# Reading an antibody interface on Cas2

The surface this antibody Fv covers on archaeal Cas2, a CRISPR-associated endoribonuclease, runs from an arginine-rich helix across neighboring strands and loops to the C-terminal tail. It mixes charged, polar and aromatic side chains.

Target sequence: MRLAITYDVSDDGNRRQVYQTLQRYGAWRQFSVFEVDITKAERVELENELEAKIEPNDGDRVRIYRLCKACQDKTTNLGMEPPDEQSNVL

Starting design: VH: EVQLVQSGAEVKKPGASVKVSCKASGYTFTDYTMHWVRQAPGQGLEWIGGIVPRIGRRIYRRKFQGRVTMTADTSTSTVYMELSSLRSEDTAVYYCARNDDHNLLYWGQGTLVTVSS VL: DVQVTQSPSSLSASVGDRVTITCRSSQSLQNKYGENFLSWYLHKPGKAPQLLIYEASNRASGVPDRFSGSGSGTDFTLTISSLQPEDFATYYCMQGIETPLTFGQGTKVEIK

The predicted pose of the binder on its target:
């Protein structure tokens, strides 16, 4: 499944840990925005890891947007390179 | 200690393909994106793209789209970059470099690829 | 894409000189937390590039004190306070705030 993941984490150490976690699953596009293409099992694992590294009482948040195939083609990029077109694990 | 060891120099003719390897050790291979950067003679550093080894996700610079393929083999902790339809302008030293929090701390030793008639 | 431009393209200097290299970005490299995603690299022919400075001002491990970075937003500076014989090389800035990663065109520091 294709996901867009954004995060806002106030603690520098925790923010670095969130970045490190996400780079195992996908490529970063711009600061605090990752795009991933993962299985349901990998999504559950990723969510558990992210929950362990954020502090909601400090205002931390992670948003995960699932993109359907048709919805992906409707994404608009302003001031950016077009999205990466690779989708397959080799 | 973190090490990135690349395959040896290659000489190719125009129109051929080249595949460069980068073997990683000293860290958890699947935890970090691997980038590829090149330097042509008399030119600066140029980012080619990167691969996420855990899932094989790739990002390529637009000018290399359609000519570059990056792969990863987690069983050998090795990434590969293949560049096809080689031109003389592709003569360069090719580096792998590990992504470390928006910078490139660890680099391979470089692989010279020469494209000549 | 974010572009970064270095100045000067080359310079000649003597051992012991203070050297200053600038890097300008087409867009801010600063996030909402005040972190600046600009790094500096040293590159010698036949060797891998070496990270000197990350996040605009932090020295990488093992990098001598004579190297310092400053600046924020769009304007950044690398300073070598007292040039040593091993410092004759080409220097690159790189923006890391978004992909594609982009480098300055380089600054060649040569012996006068």
């Amino acid at each position: 499944m294709r996901l867009a993941i954004t995060y806002d984490v106030s603690d520098d150490g925790n923010r670095r840990q969130v970045y490190q976690t996400l780079q195992r699953y996908g490529a970063w596009r711009q600061f605090s925005v990752f795009e991933v293409d993962i299985t349901k099992a990998e999504r559950v694992e990723l969510e558990n890891e992210l929950e362990a590294k954020i502090e909601p009482n400090d205002g931390d948040r992670v948003r995960i947007y699932r993109l359907c195939k048709a919805c992906q083609d409707k994404t608009t990029n302003l001031g950016m390179e077009p999205p990466d077109e690779q989708s397959n694990v080799l | 200690e973190v090490q990135l060891v690349q395959s040896g120099a290659e000489v190719k003719k125009p129109g051929a393909s080249v595949k460069v390897s980068c073997k990683a050790s000293g860290y958890t291979f699947t935890d970090y994106t691997m980038h590829w950067v090149r330097q042509a003679p008399g030119q600066g550093l140029e980012w080619i793209g990167g691969i996420v080894p855990r899932i094989g996700r790739r990002i390529y610079r637009r000018k290399f789209q359609g000519r570059v393929t990056m792969t990863a083999d987690t069983s050998t902790s090795t990434v590969y970059m293949e560049l096809s339809s080689l031109r003389s302008e592709d003569t360069a030293v090719y580096y792998c470099a590990r992504n470390d929090d928006h910078n490139l701390l660890y680099w391979g030793q470089g692989t010279l690829v020469t494209v000549s008639s | 894409d974010v572009q970064v431009t270095q100045s000067p393209s080359s310079l000649s200097a003597s051992v012991g000189d203070r050297v200053t290299i600038t890097c300008r970005s087409s867009q801010s490299l600063q996030n909402k937390y005040g972190e600046n995603f600009l790094s500096w690299y040293l590159h010698k022919p036949g060797k891998a590039p070496q990270l000197l400075i990350y996040e605009a001002s932090n020295r990488a491990s093992g990098v001598p004190d004579r190297f310092s970075g400053s600046g924020s937003g769009t304007d950044f500076t690398l300073t070598i306070s007292s040039l040593q014989p091993e410092d004759f090389a080409t220097y690159y800035c790189m923006q890391g705030i978004e992909t594609p990663l982009t480098f300055g065109q380089g600054t060649k520091v040569e012996i006068k």

None of these binders has been made or assayed, so all structures and binding effects are predictions. Numbering is sequential along each chain, and antibody residues are marked heavy or light. Each mutant is compared with the reference, the best design so far.

## Mutant 1

What follows from heavy V to L at position 52 with light L to V at position 101?

Prediction: The pair is expected to hurt. Heavy V52 rests on target G26 and A27, and light L101 on target W28. The mutant has no reliable pose, so crowding at the first site or a gap at the second is conjecture.

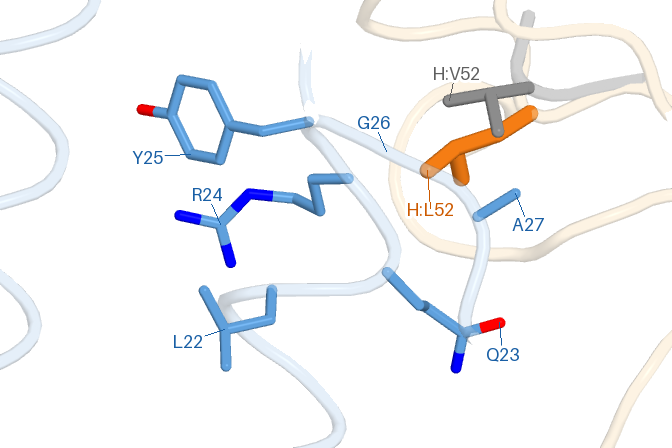
Heavy V to L at position 52 is overlaid on the reference pose, old side chain gray, new orange, and target L22 through A27 blue. In every panel, a dashed line is a polar contact in that particular model; the text counts only contacts that most of the models share.

## Mutant 2

How does heavy N to M at position 99 fare alongside light L to Y at position 101?

Prediction: This combination is predicted to be damaging. Heavy N99 hydrogen-bonds to target Y19 and Q23, and light L101 touches target W28. Methionine probably forfeits those bonds and tyrosine adds bulk, but no dependable pose shows which matters.

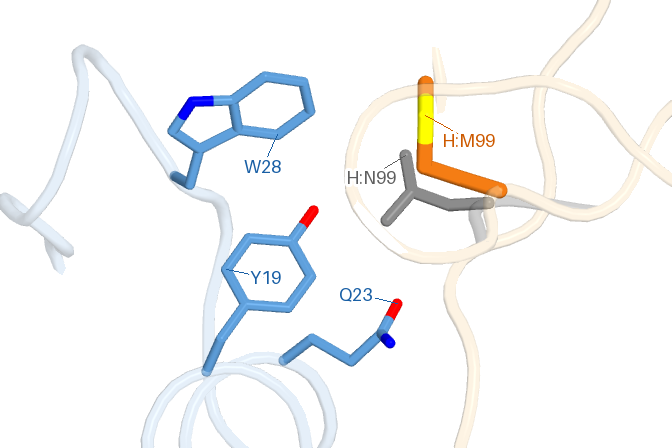
Heavy N to M at position 99, overlaid near target Y19, Q23 and W28.

## Mutant 3

What about heavy T to V at position 30 with light Y to P at position 33?

Prediction: These edits are expected to hurt. Heavy T30 only grazes target R24, whereas light Y33 hydrogen-bonds to target D8 and the V9 backbone and lies against V9, R15 and F31. Losing tyrosine seems the likelier cause, though the mutant cannot be placed confidently.

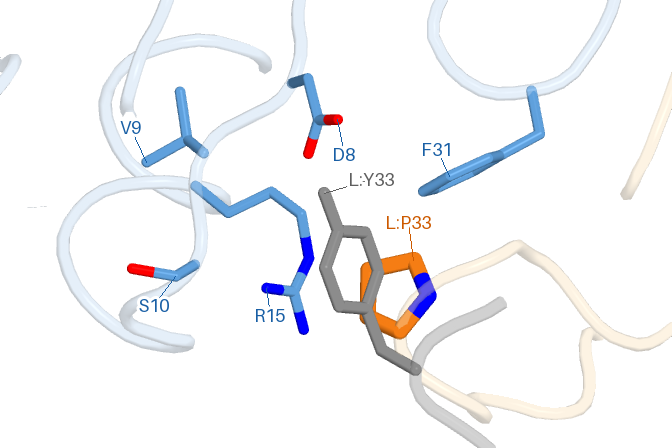
Light Y to P at position 33, overlaid near target D8, V9, R15 and F31.

## Mutant 4

What does light E to Y at position 98 do alone?

Prediction: It is predicted to be damaging. Light E98, in CDR-L3, leans on target Q30. An aromatic ring may fit poorly here, or the lost charge may matter; the new contacts are too uncertain to say.

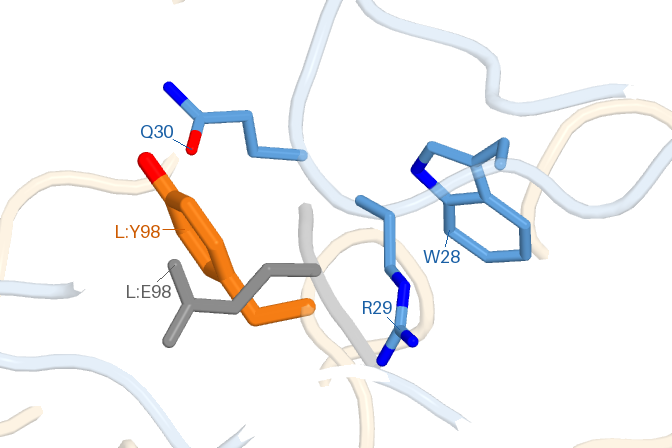
Light E to Y at position 98, overlaid near target W28, R29 and Q30.

## Mutant 5

What happens with heavy G to S at position 56 and light F to R at position 37?

Prediction: Together they are expected to hurt. Heavy G56 scarcely reaches target V89, while light F37 meets target F31. Trading that aromatic pairing for a charge is plausibly costly, but the pose is unresolved and neither edit is isolated.

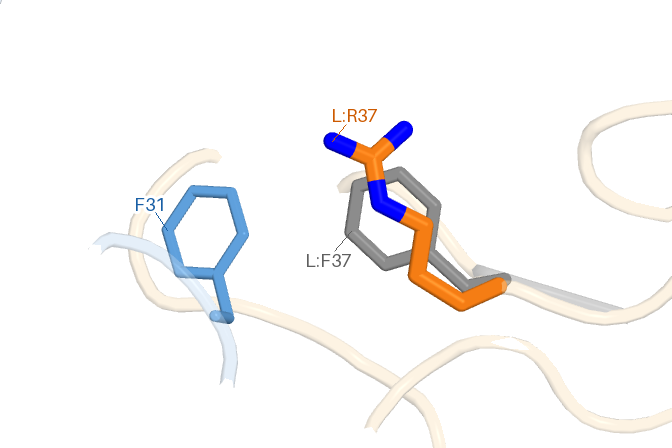
Light F to R at position 37, overlaid near target F31.

## Mutant 6

How do heavy I to T at position 55 and heavy N to D at position 99 fare?

Prediction: The pair is predicted to be tolerated, with little change, and the reference stays. Heavy T55 still touches target Y25. Heavy D99 keeps the hydrogen bonds to target Y19 and Q23 and adds one to W28, while heavy T33 exchanges its backbone hydrogen bond to target Q23 for packing. Aspartate's resemblance to asparagine probably preserves the fit.

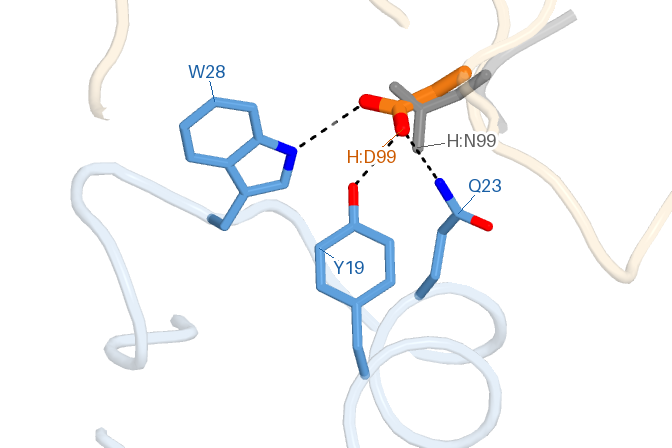
Heavy N to D at position 99, with target Y19, Q23 and W28.

## Mutant 7

What comes of heavy N to Q at position 99 plus light G to F at position 96?

Prediction: A damaging effect is predicted. Glutamine may be too long to reproduce heavy N99's bonds to target Y19 and Q23, and phenylalanine may lack room where light G96 skims target W28. Without a trustworthy pose, both explanations remain open.

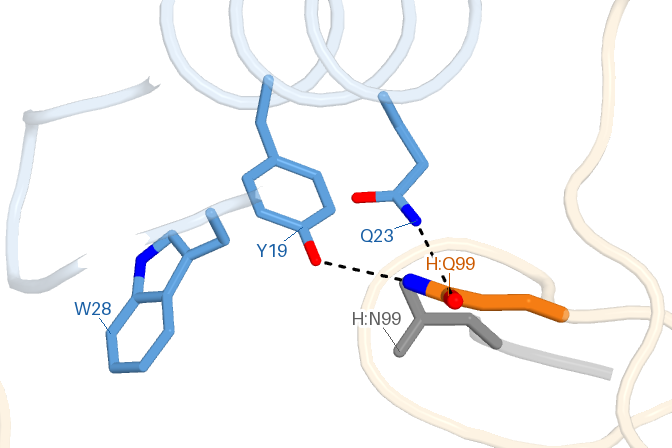
Heavy N to Q at position 99, with target Y19, Q23 and W28.

## Mutant 8

What is the effect of heavy R to F at position 58 with light Y to R at position 33?

Prediction: The combination is expected to hurt. Heavy R58 merely brushes the target's tail. Replacing light Y33 removes its ring from target V9 and F31 and could put positive charge beside target R15, although the mutant's placement is uncertain.

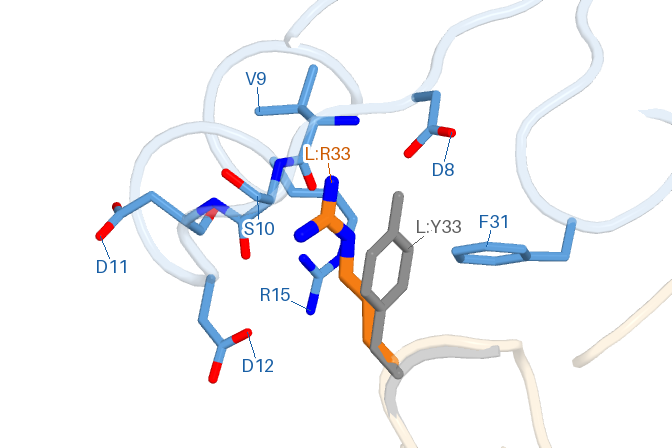
Light Y to R at position 33, overlaid near target D8, V9, R15 and F31.

## Mutant 9

What does heavy T to I at position 33 do alone?

Prediction: It is predicted to be strongly advantageous, and this mutant becomes the reference. In CDR-H1, heavy I33 keeps the backbone hydrogen bond to target Q23 and now nestles against Q23, A27 and W28. The larger, nonpolar side chain appears to fill space threonine leaves empty. Elsewhere, heavy V52 reaches target Y25, light E35 gains a salt bridge to target R16, and light G96 a backbone hydrogen bond to target W28.

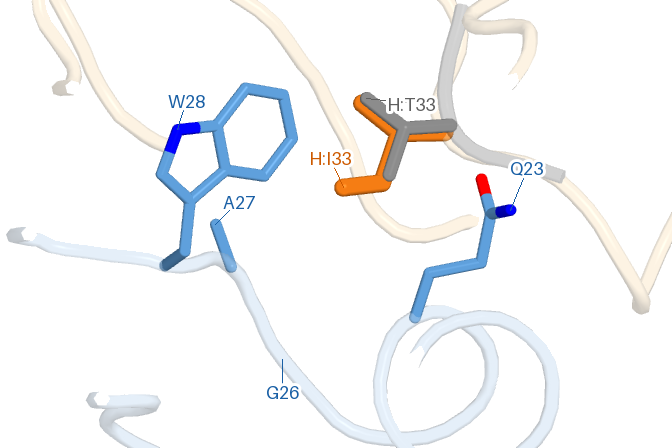
Heavy T to I at position 33, with target Q23, A27 and W28.

## Mutant 10

How does heavy I to V at position 33 compare?

Prediction: The edit is expected to hurt badly, so isoleucine stays. Valine holds on to target Q23 but loses A27 and W28, and light T99 loses a backbone hydrogen bond to target R29. Valine is nonpolar yet threonine-sized, suggesting that this position needs isoleucine's reach.

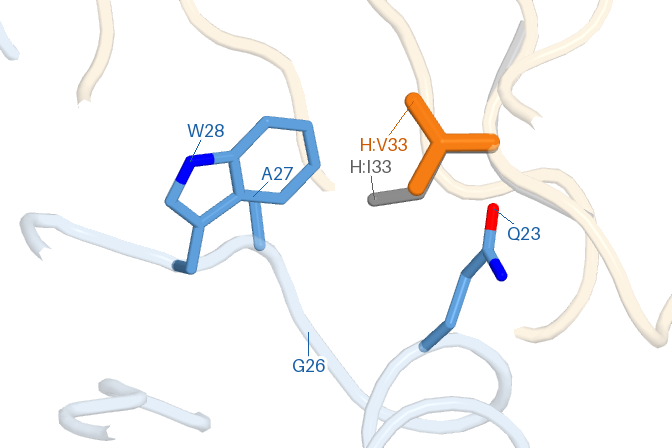
Heavy I to V at position 33, with target Q23, A27 and W28.

## Mutant 11

What follows from heavy R to Y at position 57 with light E to R at position 98?

Prediction: The pair is predicted to be damaging. Heavy Y57 touches target A27 and D37 but gives up arginine's salt bridge to target E35. Light R98 retains target Q30 and loses R29, perhaps through charge repulsion. Backbone hydrogen bonds from light G96 and T99 to target W28 and R29 also disappear. Either edit could be responsible.

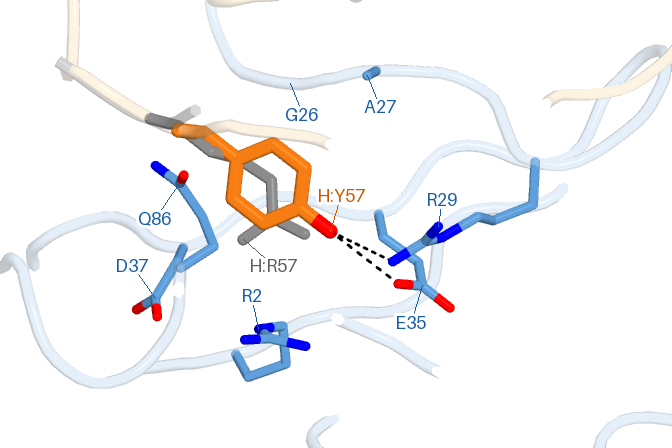
Heavy R to Y at position 57, with target A27, E35 and D37.

## Mutant 12

What about heavy R to K at position 57 with heavy D to Y at position 101?

Prediction: Together they are expected to help, and both enter the reference. Heavy K57 shifts the salt bridge from target E35 to D37, while remaining near the like-charged target R2. Heavy Y101 surrenders a salt bridge to target R16 but lies against both R16 and Y19, and heavy D100 gains a backbone hydrogen bond to target Y19. Broader coverage of the helix may outweigh the losses, which include heavy R54's salt bridge to target E45.

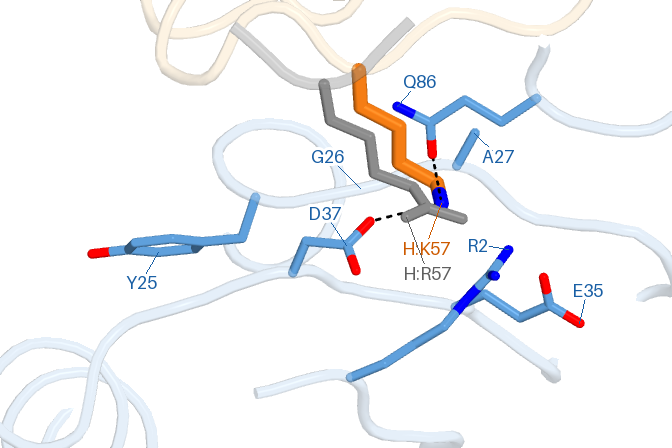
Heavy R to K at position 57, with target R2, E35 and D37.

## Mutant 13

What does light E to Y at position 35 do alone?

Prediction: A severely damaging effect is predicted. Although close to the acidic target D12, light E35 forms salt bridges with target R15 and R16. No reliable pose emerges for tyrosine, which presumably cannot replace that charge pairing.

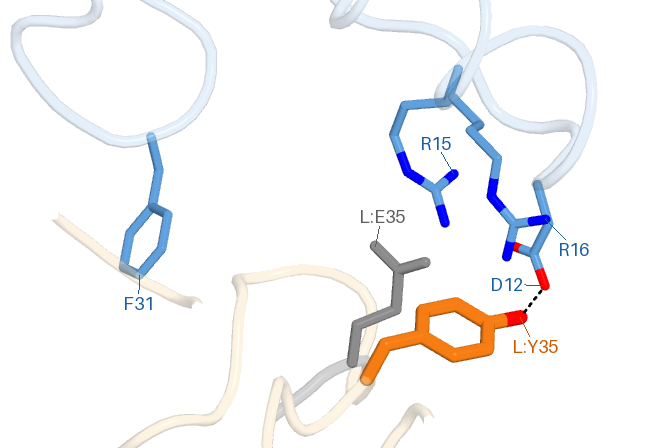
Light E to Y at position 35, with target D12, R15 and R16.

## Mutant 14

How do heavy Y to W at position 101 and light T to E at position 99 fare?

Prediction: They are expected to hurt greatly. Heavy W101 keeps target R16 and Y19 and adds R15. Light E99, however, loses threonine's packing on target W28 and its hydrogen bonds to the W28 and R29 backbone, touching target P83 instead. Heavy H102 also leaves target W28. Disruption along this strand is a likely cause, though tryptophan may contribute.

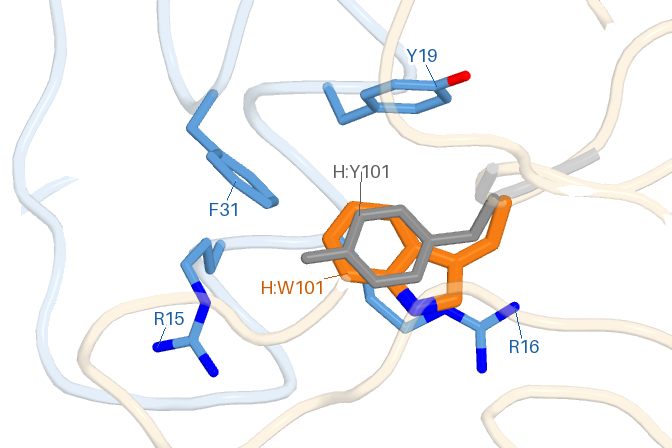
Heavy Y to W at position 101, with target R15, R16 and Y19.

## Mutant 15

What comes of heavy K to Q at position 57 plus light E to D at position 98?

Prediction: The pair is predicted to be advantageous and is carried forward. Heavy Q57 exchanges the salt bridge to target D37 for hydrogen bonds to the target's E35 and D37 backbone, contacts target N88 and V89, and removes a positive charge near target R2. Light D98 keeps target Q30, adds R29 and hydrogen-bonds to the F31 backbone. Shorter polar side chains may suit both sites, but their contributions cannot be separated.

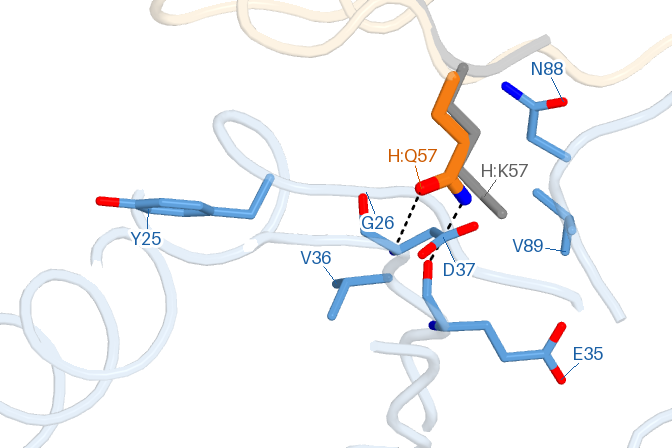
Heavy K to Q at position 57, with target E35, D37, N88 and V89.

## What this target wants

Mutant 15 is the best overall and is predicted to be far better than the start. It carries heavy T to I at position 33, heavy R to Q at position 57, heavy D to Y at position 101 and light E to D at position 98.

Final design: VH: EVQLVQSGAEVKKPGASVKVSCKASGYTFTDYIMHWVRQAPGQGLEWIGGIVPRIGQRIYRRKFQGRVTMTADTSTSTVYMELSSLRSEDTAVYYCARNDYHNLLYWGQGTLVTVSS VL: DVQVTQSPSSLSASVGDRVTITCRSSQSLQNKYGENFLSWYLHKPGKAPQLLIYEASNRASGVPDRFSGSGSGTDFTLTISSLQPEDFATYYCMQGIDTPLTFGQGTKVEIK

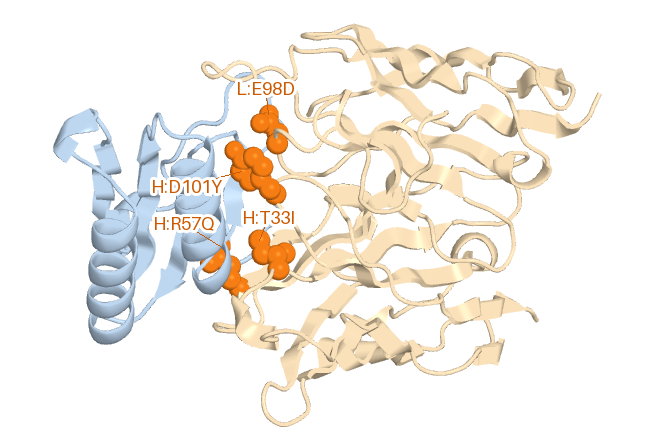
The final complex, with the target pale blue, the binder pale orange and side chains that differ from the start as orange spheres.

The predictions most clearly favor isoleucine at heavy 33, long enough to reach target A27 and W28, and an acidic side chain at light 35, facing target R15 and R16. Less certainly, because the edits come in pairs, they favor neutral glutamine at heavy 57, tyrosine at heavy 101 and aspartate at light 98. Paired edits also support keeping aromatic light Y33 and F37 around target F31, light T99 against the target backbone, and a short polar asparagine or aspartate at heavy 99.

They disfavor shortening heavy I33, exchanging light E35 for tyrosine, placing bulky side chains at light 98, and disturbing the contacts around target W28.